# Minibinder mutations against a DUF3052 domain

The target is a DUF3052 domain-containing protein from Actinomycetes.

Target sequence: MSLAAKMYIPGDIQVPCVNLPTDIDLQDIHPWAASVETARQMVQDGKSPALFYFVENSAQLARNAEELLSLWESKVNFWLFYPKAPHLGTDLSRDKTWQQLGKLGPKGTRQVGIDDRWSCLYYKNSGK

Starting minibinder: EPVTVKKIDDDIVIIEVVFDLNKPEQIYVVTVVVGKYILEVTIVYEDGEVIRTFKDVNGKNTEDLVIDITEIDDNGNLTITITAN

Backbone model:
Amino acid sequence: MSLAAKMYIPGDIQVPCVNLPTDIDLQDIHPWAASVETARQMVQDGKSPALFYFVENSAQLARNAEELLSLWESKVNFWLFYPKAPHLGTDLSRDKTWQQLGKLGPKGTRQVGIDDRWSCLYYKNSGK
Amino acid sequence: EPVTVKKIDDDIVIIEVVFDLNKPEQIYVVTVVVGKYILEVTIVYEDGEVIRTFKDVNGKNTEDLVIDITEIDDNGNLTITITAN
Repeated sequence: MSLAAKMYIPGDIQVPCVNLPTDIDLQDIHPWAASVETARQMVQDGKSPALFYFVENSAQLARNAEELLSLWESKVNFWLFYPKAPHLGTDLSRDKTWQQLGKLGPKGTRQVGIDDRWSCLYYKNSGK
Repeated sequence: EPVTVKKIDDDIVIIEVVFDLNKPEQIYVVTVVVGKYILEVTIVYEDGEVIRTFKDVNGKNTEDLVIDITEIDDNGNLTITITAN
């Protein structure tokens, strides 16, 4: 199964990315660097099924938490990307990232490994 | 049985958990084999919150797996699907 298929991305979609790093191999996914405002609008307009949001460590996740909560509460689907240790000296992991954002409400439902340096978690708010 | 493990094939395992929502703390530890991994999966229900961890007993990095987790439903059901490869 291709990376795009694992991540629910149709093959012809340009995916807006917040904080897009230069060192990621997204394979059959077509990323482009966007502000969070533009990325949100693209998802809300149905031009992408989700946006990609990159954080490098626990401190950055904490600083960006209000923005991620706003995406969640607006039912904007996103993939939260974090480095695999030891890349970028990160203190994050799958379980730590799930727990840190999860304490604020958002619940990740799928984890997908990207490459040797990055992994990501899917956030879709199905709340009623 | 509060925890059921279904092995779909060598690379796909489903763990089904049923929490009693009237109990404030519940901890389940289950070991599953999927692909090259021997995973110790810890699932904790505490104060309405579900915490889950996945550790390979040989120390392999488990982030190469595809892991799907549902939200806990109104009957206390939660499903984890682990796909290797």

However plausible they look, all structures and binding effects here are computed predictions, not measurements.

## The loop facing the target's Lys84

The first design mutates the binder with p.Asp64Gly/p.Leu65Lys. Asp64 forms a salt bridge with the target's Lys84, and Leu65's backbone hydrogen-bonds to the target's Gln111. If both mutations are introduced, the predicted verdict for binding is severe impairment. No reliable pose emerges. Trading an acid for a base near a target lysine may be responsible, but neither mutation is isolated.

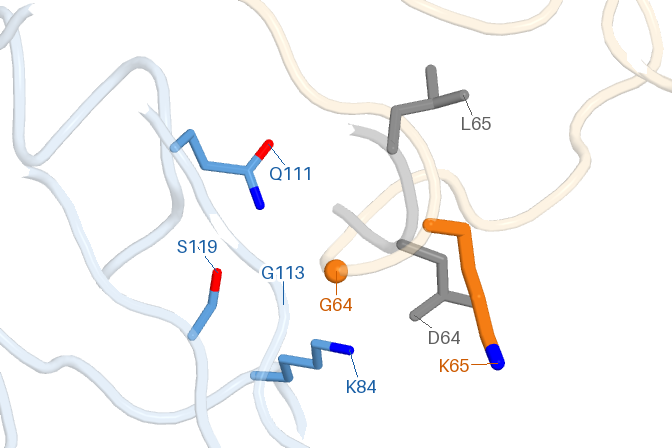
p.Asp64Gly/p.Leu65Lys laid onto the parent pose near the target's Lys84 and Gln111, with old side chains gray, new ones orange and target residues blue. In every panel, a dashed line is a polar contact in that particular model; a bond that most other predictions lack is treated as absent in the text.

In p.Glu63Lys, the outgoing glutamate hydrogen-bonds to the target's Tyr82, Arg94 and Gln111 and rests against the first two. The variant's predicted affinity decreases sharply, and its placement is uncertain. A positive charge probably sits poorly near the target's Arg94 and Lys84.

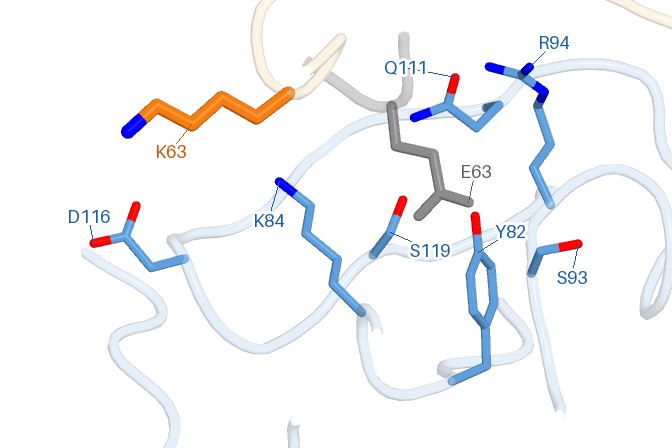
p.Glu63Lys laid onto the parent pose among the target's Tyr82, Lys84, Arg94 and Gln111.

## Around the interface strands

The design p.Glu49Ala/p.Val66Ile alters Glu49, which grazes the target's Lys107, and Val66, which lies against the target's Lys6 and Arg110. The result is predicted affinity parity, so the starting design remains the parent sequence. Ala49 has no stable contact, Ile66 keeps valine's partners, and the binder's Ile67 picks up the target's Trp98. Either branched side chain seems to suit position 66.

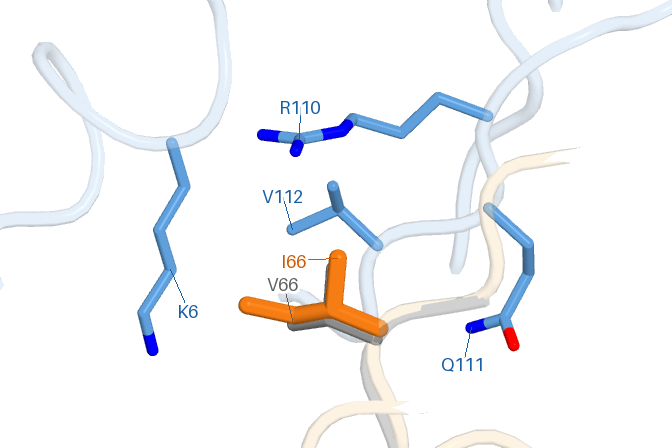
p.Val66Ile beside the target's Lys6 and Arg110.

Next, p.Glu71Gln neutralizes a residue that only brushes the target's Trp72 and Lys107. Modelled affinity stands level with that of the parent sequence. Gln71 also skims the target's Lys124 and Ser126, and the binder's Ile67 again reaches the target's Trp98. The charge at 71 apparently matters little.

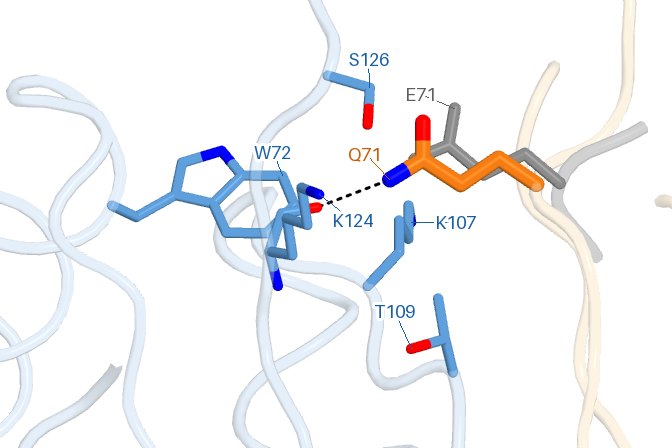
p.Glu71Gln near the target's Trp72, Lys107, Lys124 and Ser126.

With p.Glu63Leu, a hydrocarbon side chain replaces the glutamate bonded to the target's Tyr82 and Arg94. The predicted verdict is impairment, though milder than with lysine. No dependable pose results. Leucine may occupy this polar site without satisfying its hydrogen-bonding groups.

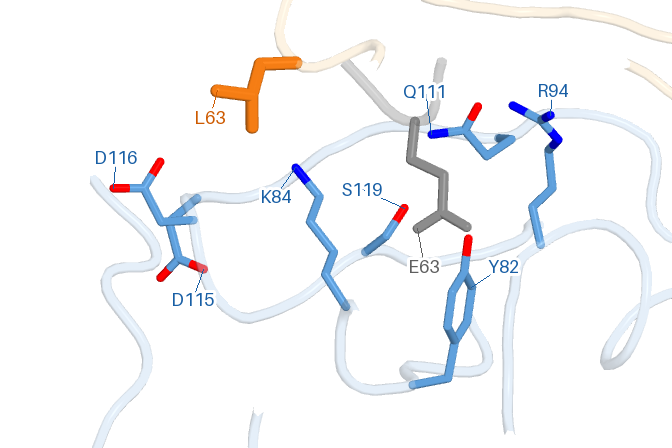
p.Glu63Leu laid onto the parent pose near the target's Tyr82, Arg94 and Gln111.

The mutation p.Asn85Glu changes the binder's last residue, which lightly touches the target's Lys6. Predicted affinity is maintained. Glu85 forms a salt bridge with that lysine while the binder's Val66 loses contact with it, so the two effects may cancel.

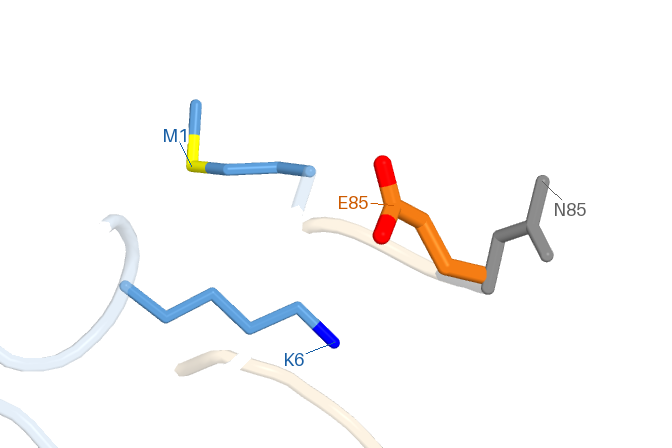
p.Asn85Glu with the target's Met1 and Lys6.

## The strand facing the target's Arg94 and Trp98

In p.Phe54Gln, the original ring lies against the target's Arg94 and Trp98, and the backbone hydrogen-bonds to that arginine. This variant gives a large predicted affinity loss, with no trustworthy pose. Glutamine keeps the backbone groups, so the likely deficit is the broad nonpolar face that an aromatic ring offers arginine and tryptophan.

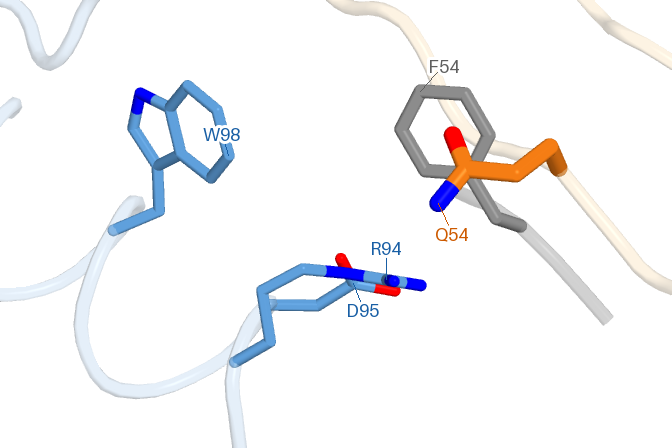
p.Phe54Gln by the target's Arg94, Asp95 and Trp98.

The design p.Phe54Met/p.Asp68Ala replaces that same ring along with Asp68, which lies against the target's Arg110 and forms a salt bridge with it. Computed affinity stands far below that of the parent sequence, and the docking is unresolved. Both a ring and a charge disappear, so methionine cannot be judged separately.

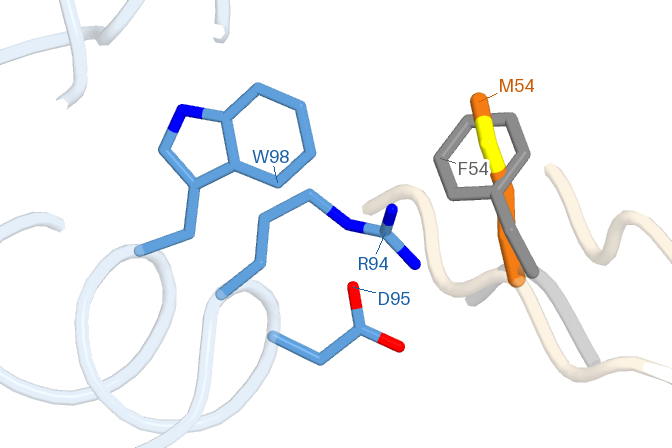
p.Phe54Met by the target's Arg94, Asp95 and Trp98.

In p.Arg52Gln/p.Glu63Lys, Arg52 initially hydrogen-bonds to the backbone of the target's Gly108, and Glu63 to the target's Tyr82, Arg94 and Gln111. The predicted verdict is impairment, less severe than with p.Glu63Lys alone. Removing an arginine might partly offset the added positive charge, but with no credible pose this is speculation.

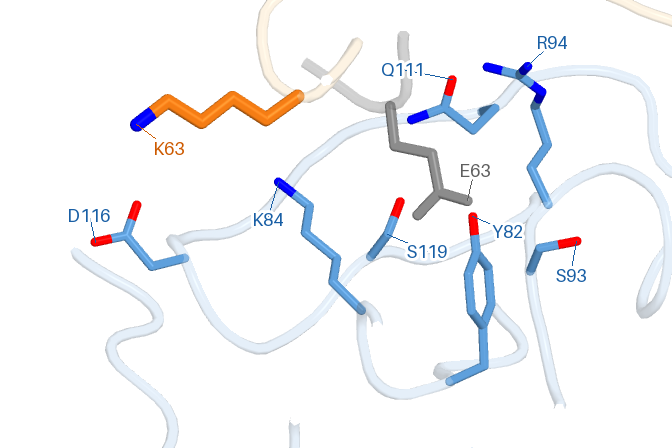
p.Glu63Lys laid onto the parent pose near the target's Tyr82, Lys84 and Arg94.

## The strand pairing and its neighbors

The design p.Leu65Met/p.Ile67Phe changes two residues whose backbones hydrogen-bond to the target's Gln111; Ile67 also leans on the target's Arg94. Predicted affinity decreases, and the complex is poorly defined. A rigid ring could crowd the paired strands, although methionine may share the blame.

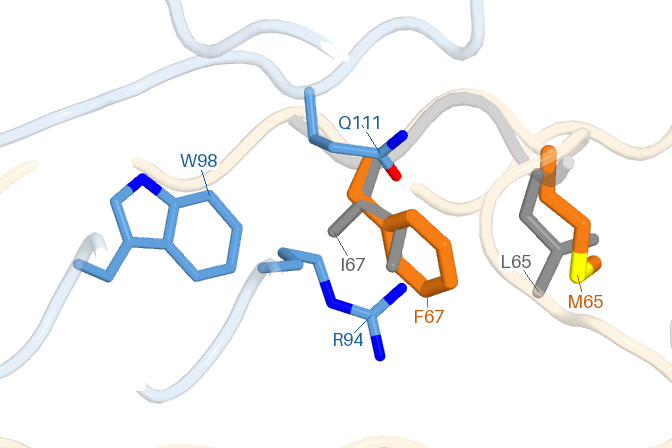
p.Leu65Met/p.Ile67Phe near the target's Arg94, Trp98 and Gln111.

On its own, p.Asp68Ala removes the carboxylate paired with the target's Arg110. The variant shows a large predicted affinity loss and no settled pose. This mutation is thus enough to account for the earlier p.Phe54Met/p.Asp68Ala result, and the salt bridge probably helps anchor the strand.

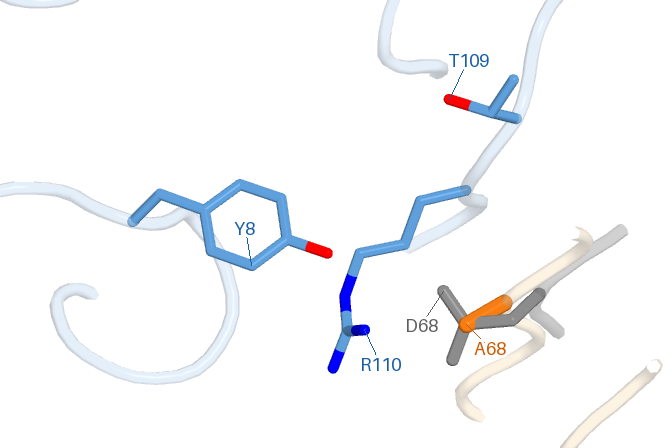
p.Asp68Ala near the target's Tyr8, Thr109 and Arg110.

The pair p.Ile51Tyr/p.Phe54Glu replaces Ile51, which has no lasting target contact, and the ring resting on the target's Arg94 and Trp98. Expected affinity stands far below that of the parent sequence, without a reliable pose. As with glutamine, losing the ring is a plausible cause, though tyrosine's part is unknown.

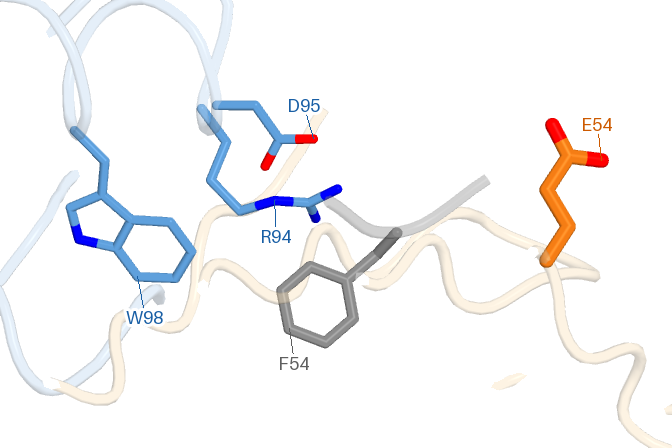
p.Phe54Glu laid onto the parent pose by the target's Arg94, Asp95 and Trp98.

With p.Ile67Gln, a polar residue replaces the isoleucine that touches the target's Arg94 and pairs with the backbone of the target's Gln111. The predicted verdict is no change, but the binder shifts, and Gln67 makes only glancing contacts. The binder's Glu63 gains a hydrogen bond to the target's Ser119, while its Val66 backbone and Asp68 engage the target's Arg94. Its Arg52 and Phe54 lose their hydrogen bonds, and Phe54 leaves the target's Trp98. One set of contacts seems to substitute for another, and the parent sequence stays.

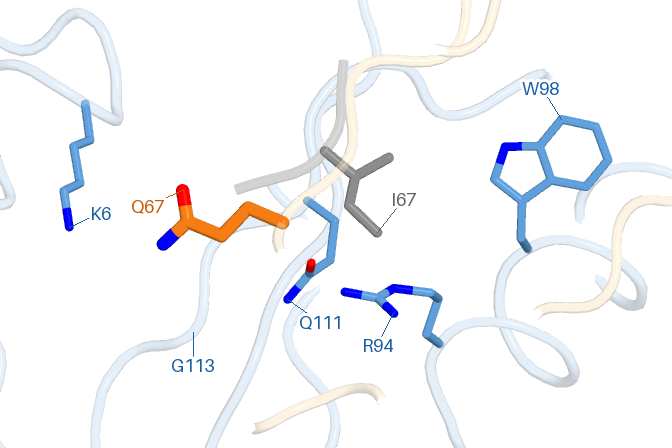
p.Ile67Gln among the target's Lys6, Arg94, Trp98, Gln111 and Gly113.

The design p.Ile67Gln/p.Asp68Glu makes the same isoleucine swap and lengthens the acid paired with the target's Arg110. Its predicted affinity decreases, and its pose is uncertain. Since p.Ile67Gln alone is neutral, glutamate is implicated, at least alongside Gln67. Reach may matter as well as charge.

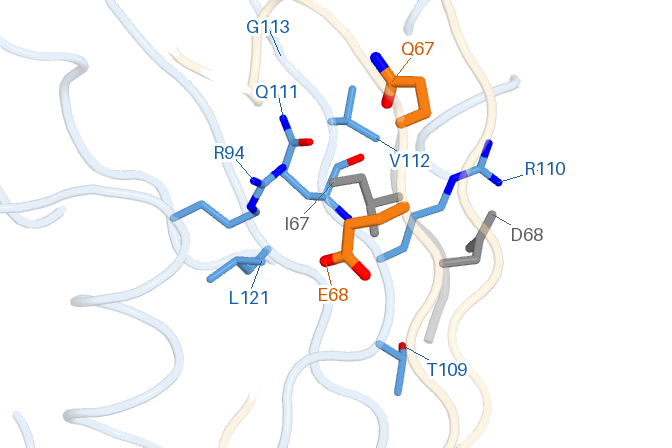
p.Ile67Gln/p.Asp68Glu near the target's Arg94, Arg110 and Gln111.

In p.Asp68Ile, a branched hydrocarbon replaces the salt-bridge partner of the target's Arg110. A large predicted affinity loss follows, with no convincing pose. Isoleucine generally suits strands, yet fares as poorly as alanine, again suggesting a need for the short acid.

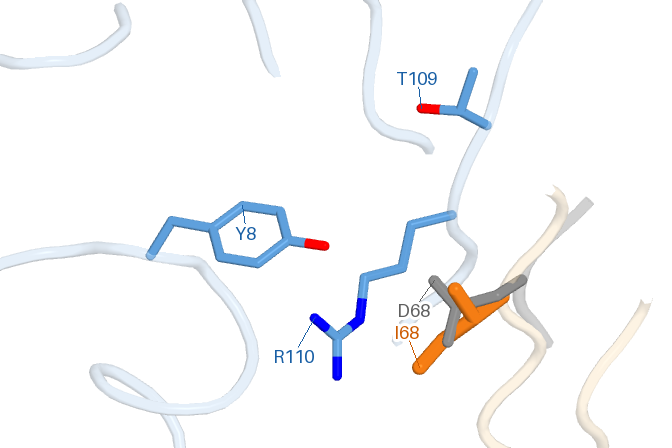
p.Asp68Ile near the target's Tyr8, Thr109 and Arg110.

## The loop from position 61 to 65

The mutation p.Glu63Pro removes the glutamate bonded to the target's Tyr82, Arg94 and Gln111. Modelled affinity stands level with that of the parent sequence, which is retained. Pro63 merely skirts the target's Lys84 and residues 113–116, and the binder's Arg52 and Thr62 lose hydrogen bonds. The contacts do not explain this tolerance. Proline may favor a loop shape that lysine and leucine do not.

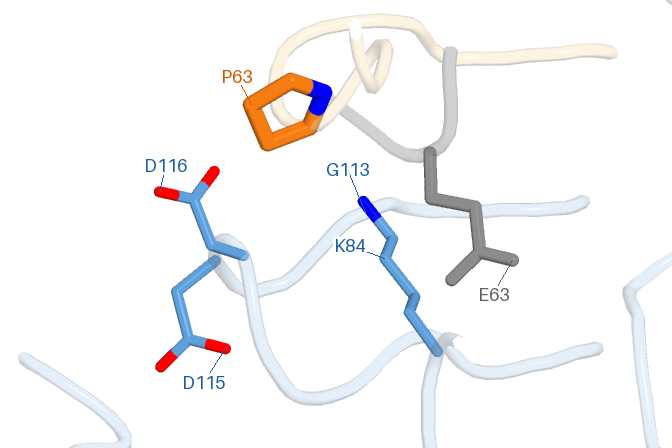
p.Glu63Pro near the target's Lys84, Gly113, Asp115 and Asp116, with the old binder laid onto the new pose.

In p.Asn61Asp, the original asparagine has no persistent target contact. If the mutation is introduced, the predicted verdict is major improvement, and this design becomes the parent sequence. Asp61 forms a salt bridge with the target's Lys84, and the binder's Glu63 gains contacts with the target's Lys84, Gln111 and Ser119. The binder's Arg52 and Leu65 lose hydrogen bonds, and its Phe54 leaves the target's Trp98. Adding negative charge beside a lysine, with almost no change in size, probably outweighs these losses.

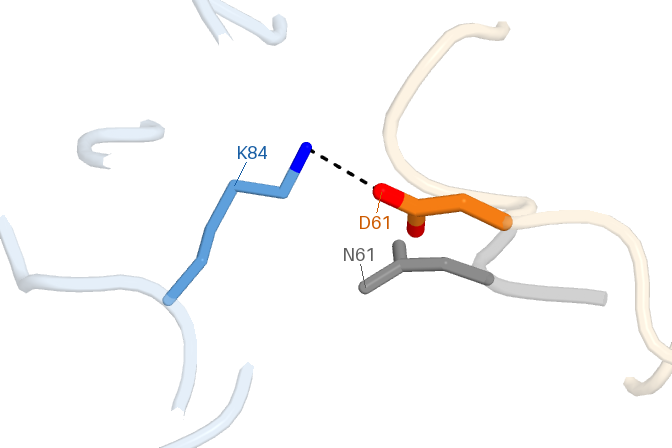
p.Asn61Asp with the target's Lys84.

## The strand end and outlying positions

On this new parent sequence, p.Ile69Val shortens a residue that rests on the target's Trp98 and pairs with the backbone of the target's Thr109. Predicted affinity increases, and the mutation is carried forward. Val69 keeps both interactions and also nestles against that threonine, while the binder's Leu65 regains its backbone bond to the target's Gln111. The smaller side chain may let the strands sit more snugly.

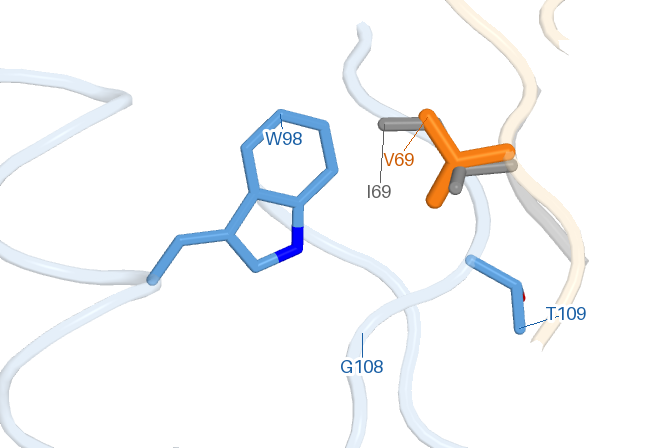
p.Ile69Val beside the target's Trp98, Gly108 and Thr109.

The design p.Glu1Gly/p.Val44Lys changes two residues with no regular target contact. It gives a predicted affinity gain, and both mutations are kept. Neither new residue engages the target steadily, so contacts do not explain the gain, and neither mutation can be credited alone.

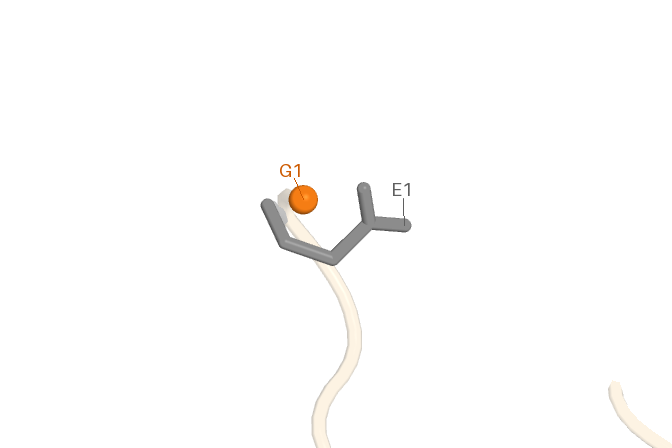
p.Glu1Gly, with no target residue close enough to be drawn.

## What the target favors

The best design overall is p.Glu1Gly/p.Val44Lys/p.Asn61Asp/p.Ile69Val, with a confidently modelled interface and predicted binding far above that of the starting design.

Final sequence: GPVTVKKIDDDIVIIEVVFDLNKPEQIYVVTVVVGKYILEVTIKYEDGEVIRTFKDVNGKDTEDLVIDVTEIDDNGNLTITITAN

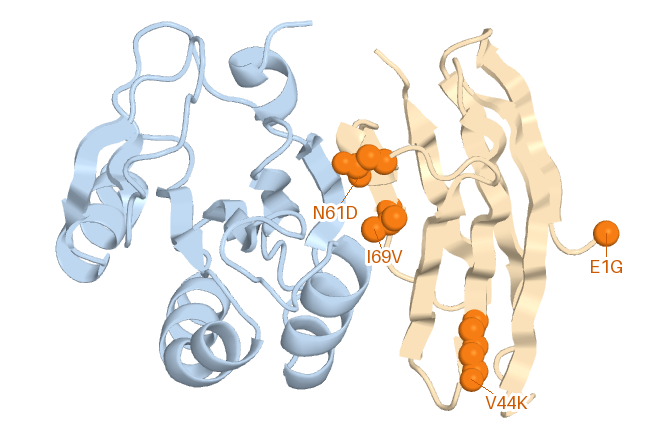
The final complex, target pale blue and binder pale orange, with side chains that differ from the start as orange spheres.

The predictions favor a binder strand whose backbone at 67 and 69 pairs with the target's Gln111 and Thr109, flanked by acids that meet the target's basic residues. On the binder, this means aspartate at 68 for the target's Arg110, and aspartates at 61 and 64 for the target's Lys84, although 64 is never varied alone. Glutamate at 63 suits the polar site around the target's Tyr82 and Arg94, with proline a tolerated alternative.

The favored nonpolar residues on the binder are phenylalanine at 54 against the target's Arg94, valine at 69 against the target's Trp98, and valine or isoleucine at 66. Position 67 accepts isoleucine or, with a shifted pose, glutamine. The binder's peripheral positions 49, 71 and 85 tolerate the changes tried.

The predictions argue against lysine or leucine at 63, alanine or isoleucine at 68, and polar replacements for the ring at 54. Combined mutations also cast doubt on phenylalanine at 67, glutamate at 68, and a more positive charge at 64–65.